The target is head decoration protein D of the bacteriophage lambda type, from Pseudomonas, or possibly one domain of it. Its binding site consists mostly of loops rich in alanine, with several acidic side chains among them.

Target sequence: MKYDIVKQGPRTAAFLLSEGNGQRSREQIILAAGAADLPAGQVLSKTSEGKYVAFEAPAEGATVEVAILYEGRSGDANADRDATGIVRECEVIESLLIGVTDPAKASLAAAGIILR

The binder is a nanobody (VHH) that starts as: QVQLQESGGGLVQPGGSLRLSCAASGFTFSDYSMSWVRQAPGEGREWVSYINYFNGNTYYADSVKGRFTIARDNVKNTLYLLMDSLKSDDTAVYYCARGGGGGGLRYLDGPGAVWGQGTQVTVSS

Structure prediction before any mutation:
Amino acid sequence: MKYDIVKQGPRTAAFLLSEGNGQRSREQIILAAGAADLPAGQVLSKTSEGKYVAFEAPAEGATVEVAILYEGRSGDANADRDATGIVRECEVIESLLIGVTDPAKASLAAAGIILR
Amino acid sequence: QVQLQESGGGLVQPGGSLRLSCAASGFTFSDYSMSWVRQAPGEGREWVSYINYFNGNTYYADSVKGRFTIARDNVKNTLYLLMDSLKSDDTAVYYCARGGGGGGLRYLDGPGAVWGQGTQVTVSS
């Protein structure tokens, strides 16, 4: 018949208002292994190993490479997960982001990600 | 001065209970996820538990699930670990740490990570 799927979580990319030509704001990223579920719109920070985790502020006064998770991922304590991140030069709806703190805002601004 | 200070450790018999506290200062506590990590004598560090700052979800290592509870009080800027059904294998120095990246030890070595000095828990038969 038909597939009726009821989802109550954030929609994929609902936070994204605009981005550069050719989806230049988007990259394939690796989410580091971790037990926590990460929803679409989750602010992420890049570790020294080049994998992304839920945002963790750098040392005071510094910025860190960031991404916004394009599509949600369930937690997996034993495996890294492939994902798409919004990593630069776009406009997003701040109220739809997850984990936006003052340190995160500084890092998002450094990436050219405009909060609206 | 970002600081974390653990307290509440001590000597307890197997099957006993203990509550650890971690007082946080020098940063906006409610903006950060928090973790507990332990290190037994002669062992490496072991991640114990993680609590997410934005949704309050909690996560535990398999070795402590069902026995330990992580909690936070954002008004008092304090992290807790409620430990029940303690075993000799739980003997360790317990550290609170800022961060944790969704659970796991290696996510606590970033430039924003902060560690306390630790509190000793000894479970002795």

All structures here are computed, and every statement about binding is a prediction drawn from a modelled interface, not a measurement. Residues are numbered sequentially along each chain, not by an antibody scheme.

Initially, the binder's Tyr32 in CDR1 rests on target Ala57. In CDR2, Tyr53, Phe54 and Tyr59 cover the target around Gly99, Gln42 and Ala35, respectively. CDR3 supplies Tyr107 and a run of glycines that hydrogen-bond through their backbone. Each round mutates the best design so far, called the baseline.

## Round 1: Y53V

With Y53V, predicted binding is weaker. The binder's Tyr53 lies against target Gly99 and Thr101 and hydrogen-bonds to the Gly99 backbone. Valine lacks both the reach and the hydroxyl, a likely explanation, although the variant cannot be placed reliably.

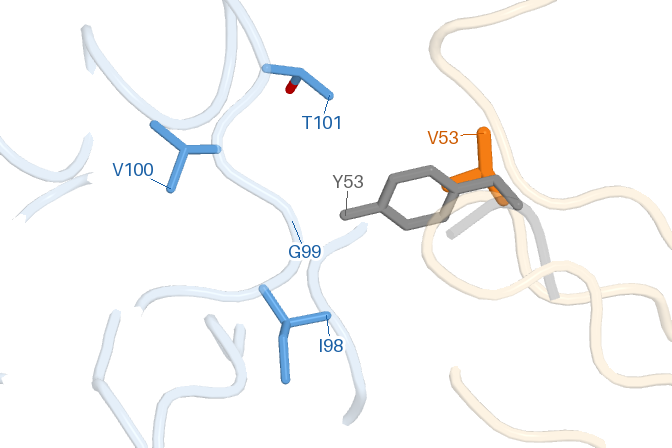
Y53V, with the old side chain gray, the new one orange, and target Ile98 to Thr101 blue. Throughout, dashed lines are the polar contacts of just the one model drawn; the text follows the consensus of the predictions, so the two can differ.

## Round 2: G112M

G112M leaves predicted affinity about the same. The binder's Gly112 only grazes target Ala57 to Ala59, whereas methionine settles against Pro58 and Ala59. The added contact brings no evident benefit, and the baseline keeps glycine.

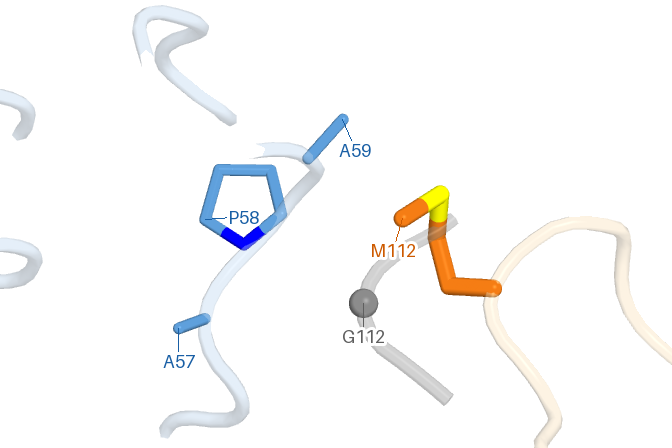
G112M beside target Ala57, Pro58 and Ala59.

## Round 3: D31K+G112A

D31K+G112A is predicted to destabilize the complex. Both original residues are peripheral, with binder Asp31 just brushing target Thr101. The variant has no dependable model, and these faint contacts do not explain the loss.

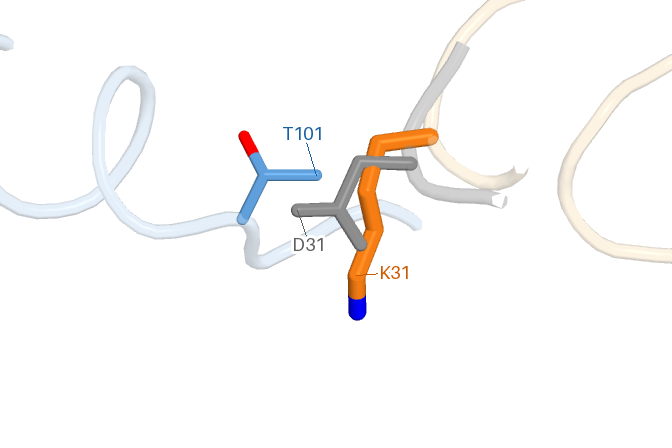
D31K near target Thr101.

## Round 4: G100A+Y107S

The G100A+Y107S variant is expected to be a weaker binder. In the baseline, the Gly100 backbone hydrogen-bonds to target Glu56, while Tyr107 covers target Ala32, Ala33 and Val53. Serine may leave that nonpolar patch bare, or alanine may crowd the loop; the new arrangement is uncertain.

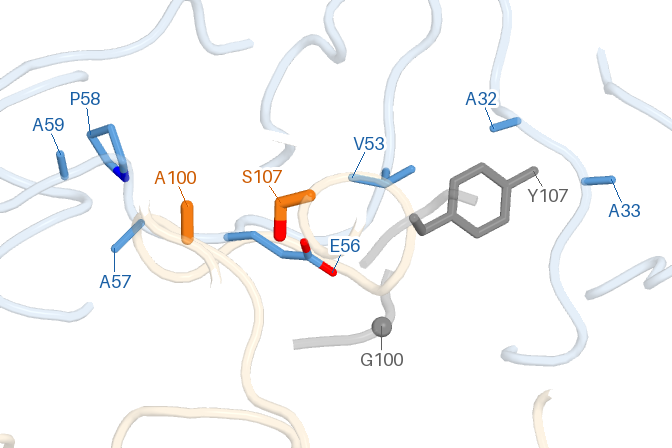
G100A+Y107S laid onto the baseline pose, with target Ala32, Ala33, Val53 and Glu56.

## Round 5: F54Y+P111D

For F54Y+P111D, predicted affinity is higher, and this variant becomes the baseline. The binder's Phe54 sits against target Gln42 and Ile98. Tyrosine keeps the ring on Ile98, reaches Gly99 and adds a hydrogen bond to Gln42, whose amide suits a hydroxyl partner. In CDR3, Pro111 skims target Ala59, and Asp111 makes no consistent contact. The contacts point toward Tyr54, but the mutations are not tested separately.

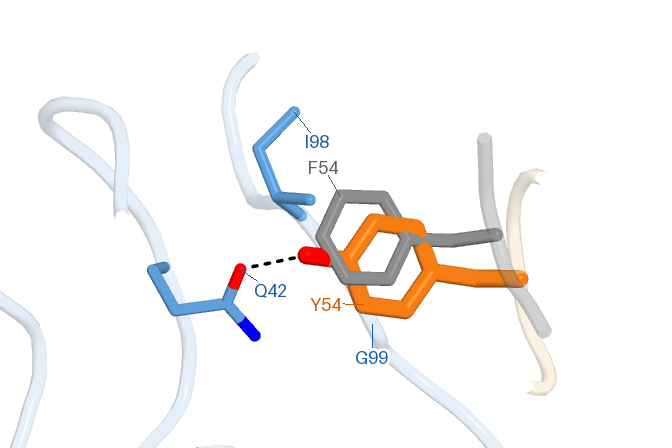
F54Y with target Gln42, Ile98 and Gly99.

## Round 6: G101K

G101K makes predicted binding much weaker. The binder's Gly101 hydrogen-bonds to target Glu56 through its backbone. Lysine might seem a natural partner for glutamate, yet no convincing complex emerges. This close approach probably depends on glycine's small size or flexibility.

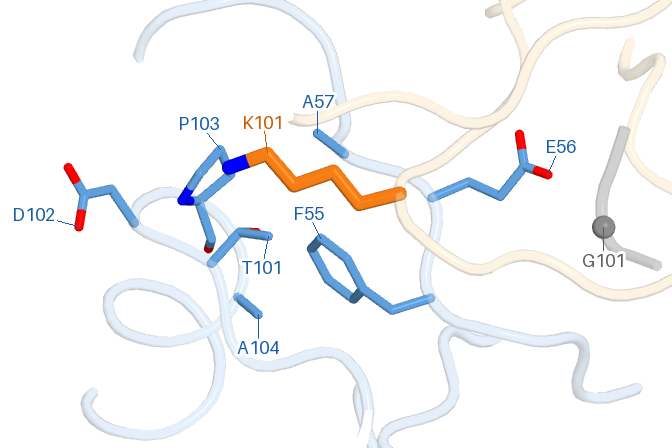
G101K laid onto the baseline pose, near target Phe55 to Ala57 and Thr101 to Ala104.

## Round 7: Y59L+Y107H

Y59L+Y107H is predicted to destabilize the complex greatly. The binder's Tyr59 covers target Ala35 and Ala36, and Tyr107 now lies on target Ala32, Thr47 and Val53. Broad rings plausibly cover these small side chains better than leucine or histidine can, though the new contacts are unresolved.

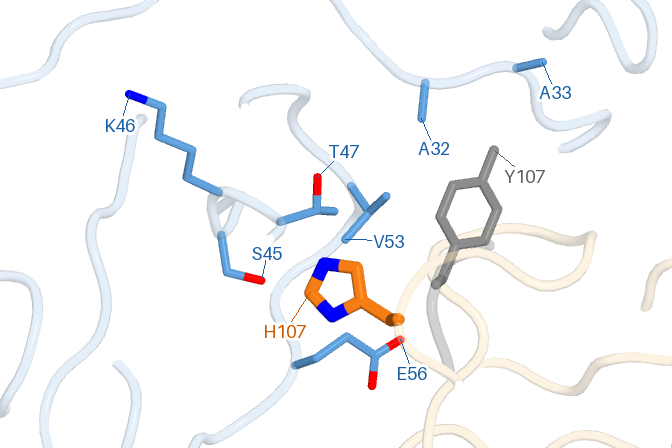
Y107H among target Ala32, Ala33, Thr47 and Val53.

## Round 8: S33D+Y53E

After S33D+Y53E, predicted affinity is far lower. The binder's Ser33 lightly touches target Glu56, and Tyr53 rests on target Thr101. No trustworthy pose results, but adding negative charge near Glu56 and removing the ring could both contribute.

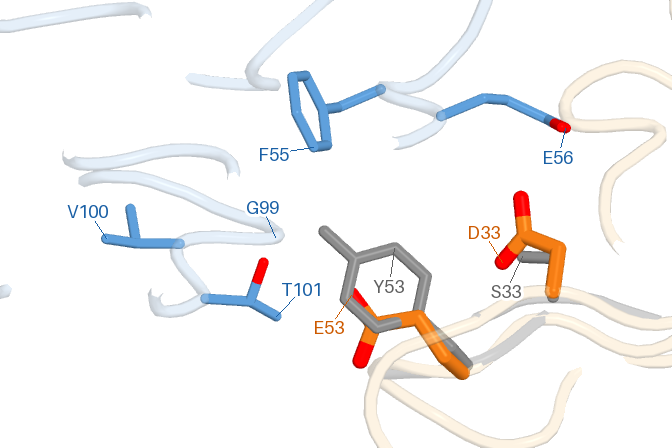
S33D+Y53E laid onto the baseline pose, with target Phe55, Glu56 and Gly99 to Thr101.

## Round 9: Y53L+D111E

Y53L+D111E gives weaker predicted binding and an uncertain placement. The binder's Asp111 has no regular partner, so suspicion falls on the loss of Tyr53 from target Thr101. Together with the valine result, this suggests that hydrophobicity alone is insufficient at position 53.

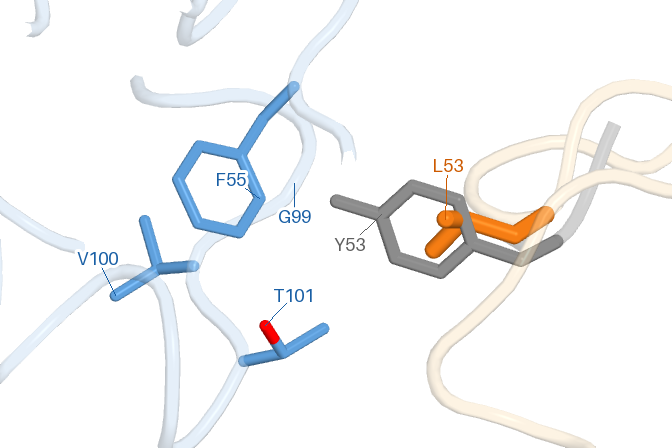
Y53L beside target Phe55 and Gly99 to Thr101.

## Round 10: G101I+D111G

G101I+D111G is expected to yield a weaker binder. Although the variant has no reliable pose, branched isoleucine may disturb the backbone bond from binder position 101 to target Glu56, as lysine may. An effect of losing Asp111 cannot be excluded.

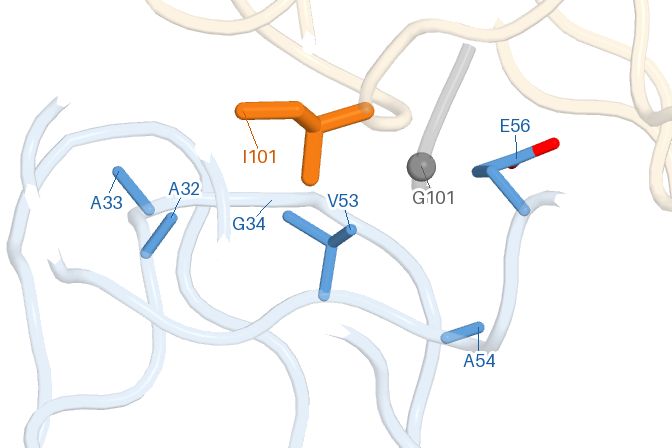
G101I near target Ala32 to Gly34, Val53, Ala54 and Glu56.

## Round 11: D31Y

D31Y is predicted to stabilize the complex and joins the baseline. The binder's Asp31 scarcely reaches target Pro103. Tyrosine lies against Thr101 and Pro103 and hydrogen-bonds to Asp102, extending the interface onto a target helix. This single mutation earns the credit, probably by adding surface contact and removing a negative charge near Asp102.

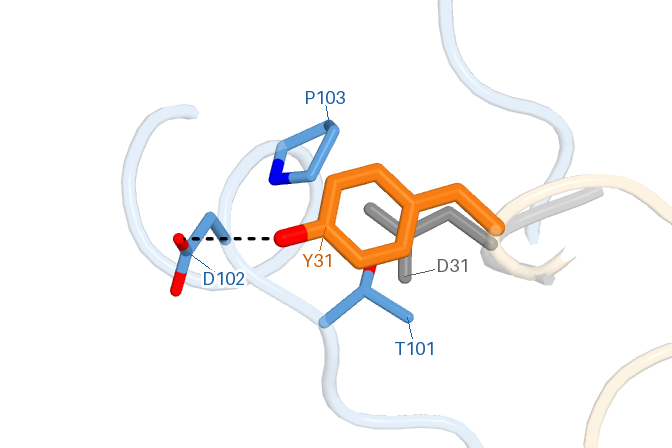
D31Y with target Thr101, Asp102 and Pro103.

## Round 12: S33R+Y59L

With S33R+Y59L, predicted binding is far weaker, and the binder's placement is doubtful. Its Ser33 has no lasting contact to lose, though arginine may be too bulky there. Leucine again replaces the ring over target Ala35 and Ala36, but this mutation is never tested alone.

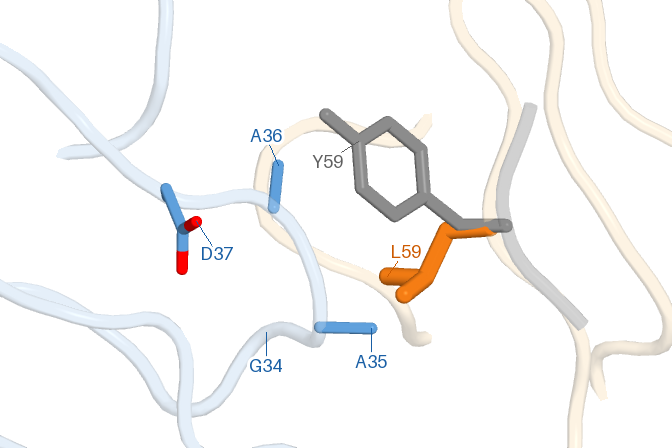
Y59L laid onto the baseline pose, beside target Gly34 to Asp37.

## Round 13: Y54R+Y59W

Y54R+Y59W sharply lowers predicted affinity and leaves no credible pose. Arginine probably cannot reproduce the fit of binder Tyr54 against target Gln42, Ile98 and Gly99. Tryptophan, though aromatic, may be too large beside target Ala35 and Ala36.

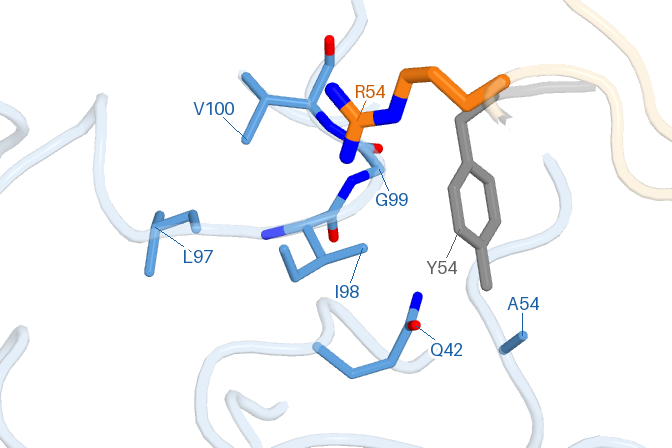
Y54R among target Gln42, Ala54 and Leu97 to Val100.

## Round 14: Y50F+G110Y

The Y50F+G110Y variant is expected to be a much stronger binder and becomes the baseline. Where binder Gly110 has no settled contact, tyrosine lies along target Glu56 and hydrogen-bonds to it and to the Ala57 backbone. In CDR2, Y50F gives up only a glancing contact with target Ala54. Tyr110 is the likelier contributor, though its effect is not isolated.

The surroundings also adjust. Binder Tyr32 and Tyr107 gain hydrogen bonds to the backbone of target Pro58 and Ala33, respectively, while binder Gly102 loses its backbone bonds to target Ala35 and Ala36.

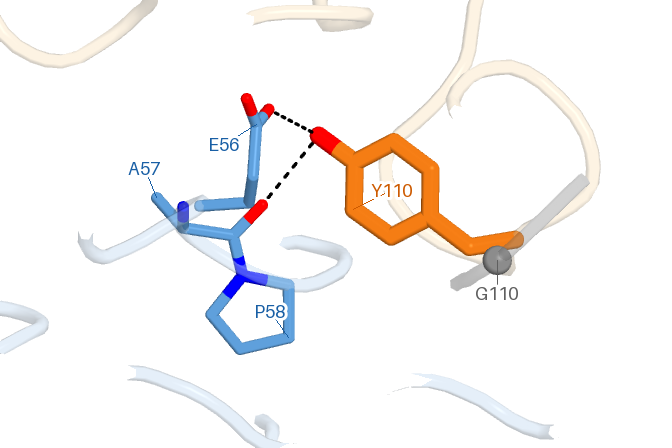
G110Y with target Glu56, Ala57 and Pro58.

## Round 15: R98V+D111G

R98V+D111G is predicted to destabilize the complex severely. In this baseline, binder Arg98 forms a salt bridge with target Glu60, and Asp111 rests on target Ala59. Valine cannot pair with that charge, and glycine merely grazes target Ser48. The binder shifts, pulling its Tyr31 off target Thr101 and Asp102, so the cost probably extends beyond CDR3.

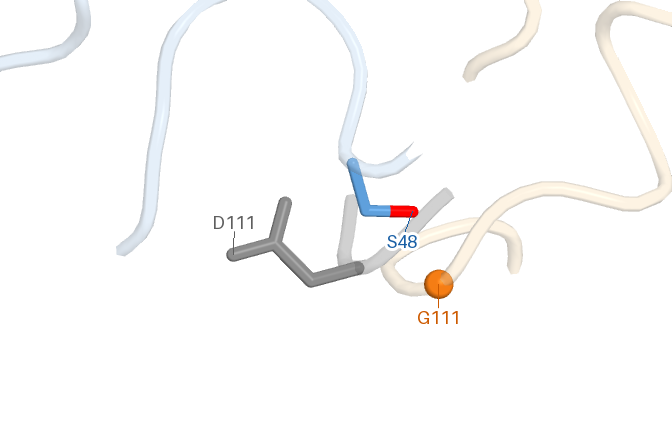
D111G near target Ser48, with the old binder laid onto the new pose.

## Round 16: Y31L+Y110D

For Y31L+Y110D, predicted affinity is much lower, with no clear binding arrangement. Leucine cannot make the hydrogen bond from binder Tyr31 to target Asp102. Aspartate at binder position 110 removes a ring and may repel target Glu56.

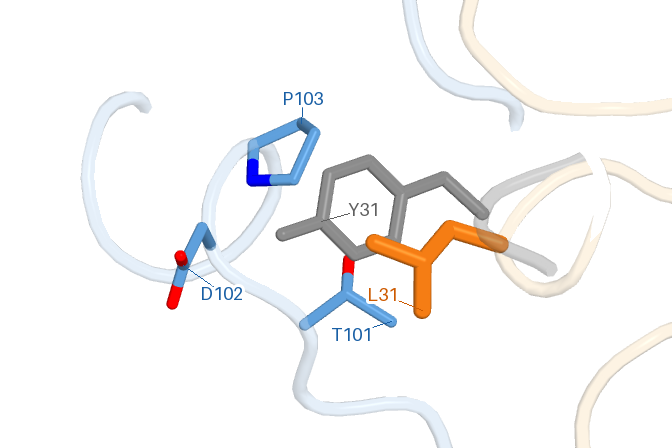
Y31L laid onto the baseline pose, beside target Thr101 to Pro103.

## Round 17: Y54F+D111E

Y54F+D111E leads to far weaker predicted binding. Phenylalanine retains the packing on target Gln42, Ile98 and Gly99 but loses the Gln42 hydrogen bond. Binder Glu111 no longer holds target Ala59, and binder Tyr32 and Tyr110 lose their bonds to the target backbone. The result fits a role for the Tyr54 hydroxyl, although position 111 again changes alongside it.

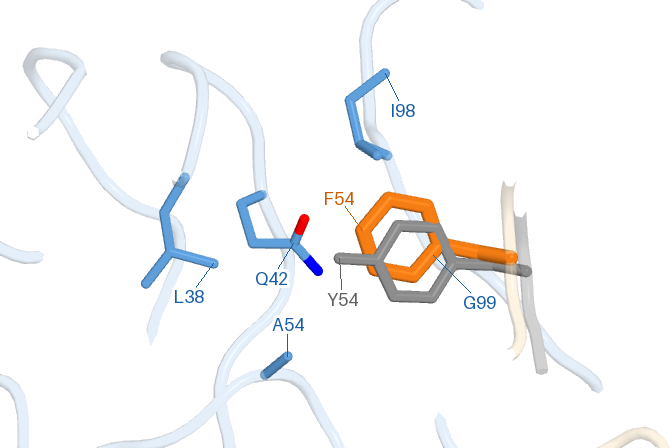
Y54F among target Leu38, Gln42, Ile98 and Gly99.

## Round 18: G112Y

With G112Y, predicted affinity is far lower. The binder's Gly112 skims target Ala57 to Ala59, but tyrosine finds no stable partner. The binder moves, separating its Tyr31 from target Asp102 and its Tyr53 from target Phe55. Since methionine is tolerated in an earlier baseline, the rigid ring or the altered loop may matter more than size alone.

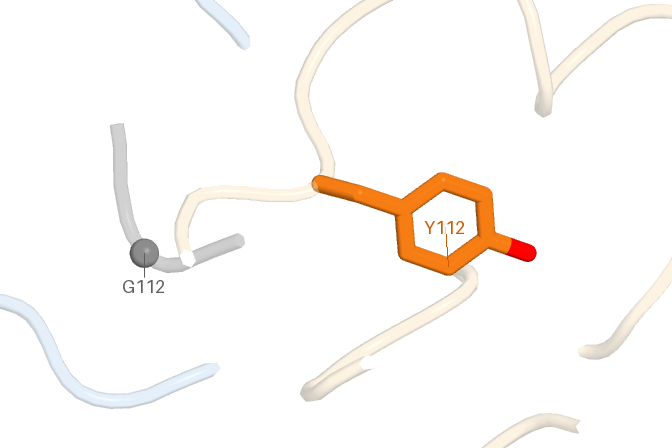
G112Y with the old binder laid onto the new pose and no target residue close enough to draw.

## What the predictions favor

The best design carries D31Y+Y50F+F54Y+G110Y+P111D, and its predicted binding is much stronger than that of the starting nanobody.

Final sequence: QVQLQESGGGLVQPGGSLRLSCAASGFTFSYYSMSWVRQAPGEGREWVSFINYYNGNTYYADSVKGRFTIARDNVKNTLYLLMDSLKSDDTAVYYCARGGGGGGLRYLDYDGAVWGQGTQVTVSS

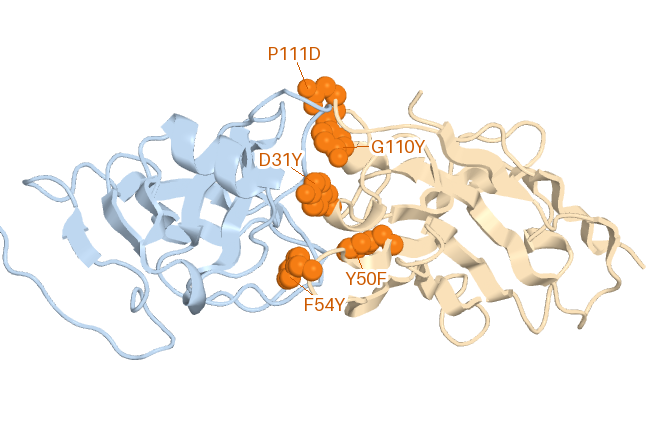
The final complex, with the target pale blue, the binder pale orange and the mutated side chains as orange spheres.

The predictions favor tyrosines that both cover the target and hydrogen-bond to it. Binder Tyr31 does this at target Asp102, Tyr54 at Gln42, and Tyr110 at Glu56 and Ala57. The inherited Tyr32, Tyr53 and Tyr107 similarly bond to the target backbone at Pro58, Gly99 and Ala33, while Tyr59 covers target Ala35 and Ala36.

In CDR3, the models favor keeping glycine at position 101, and perhaps 100, so that the backbone can approach target Glu56. They also support a positive Arg98 opposite target Glu60 and a short Asp111 against Ala59, though only through paired mutations.

The changes to avoid, on these predictions, are aliphatic or charged replacements for the interface tyrosines, new acidic groups near target Glu56, and tyrosine at binder position 112. A ring appears to help only where it finds a partner without displacing the rest of the interface.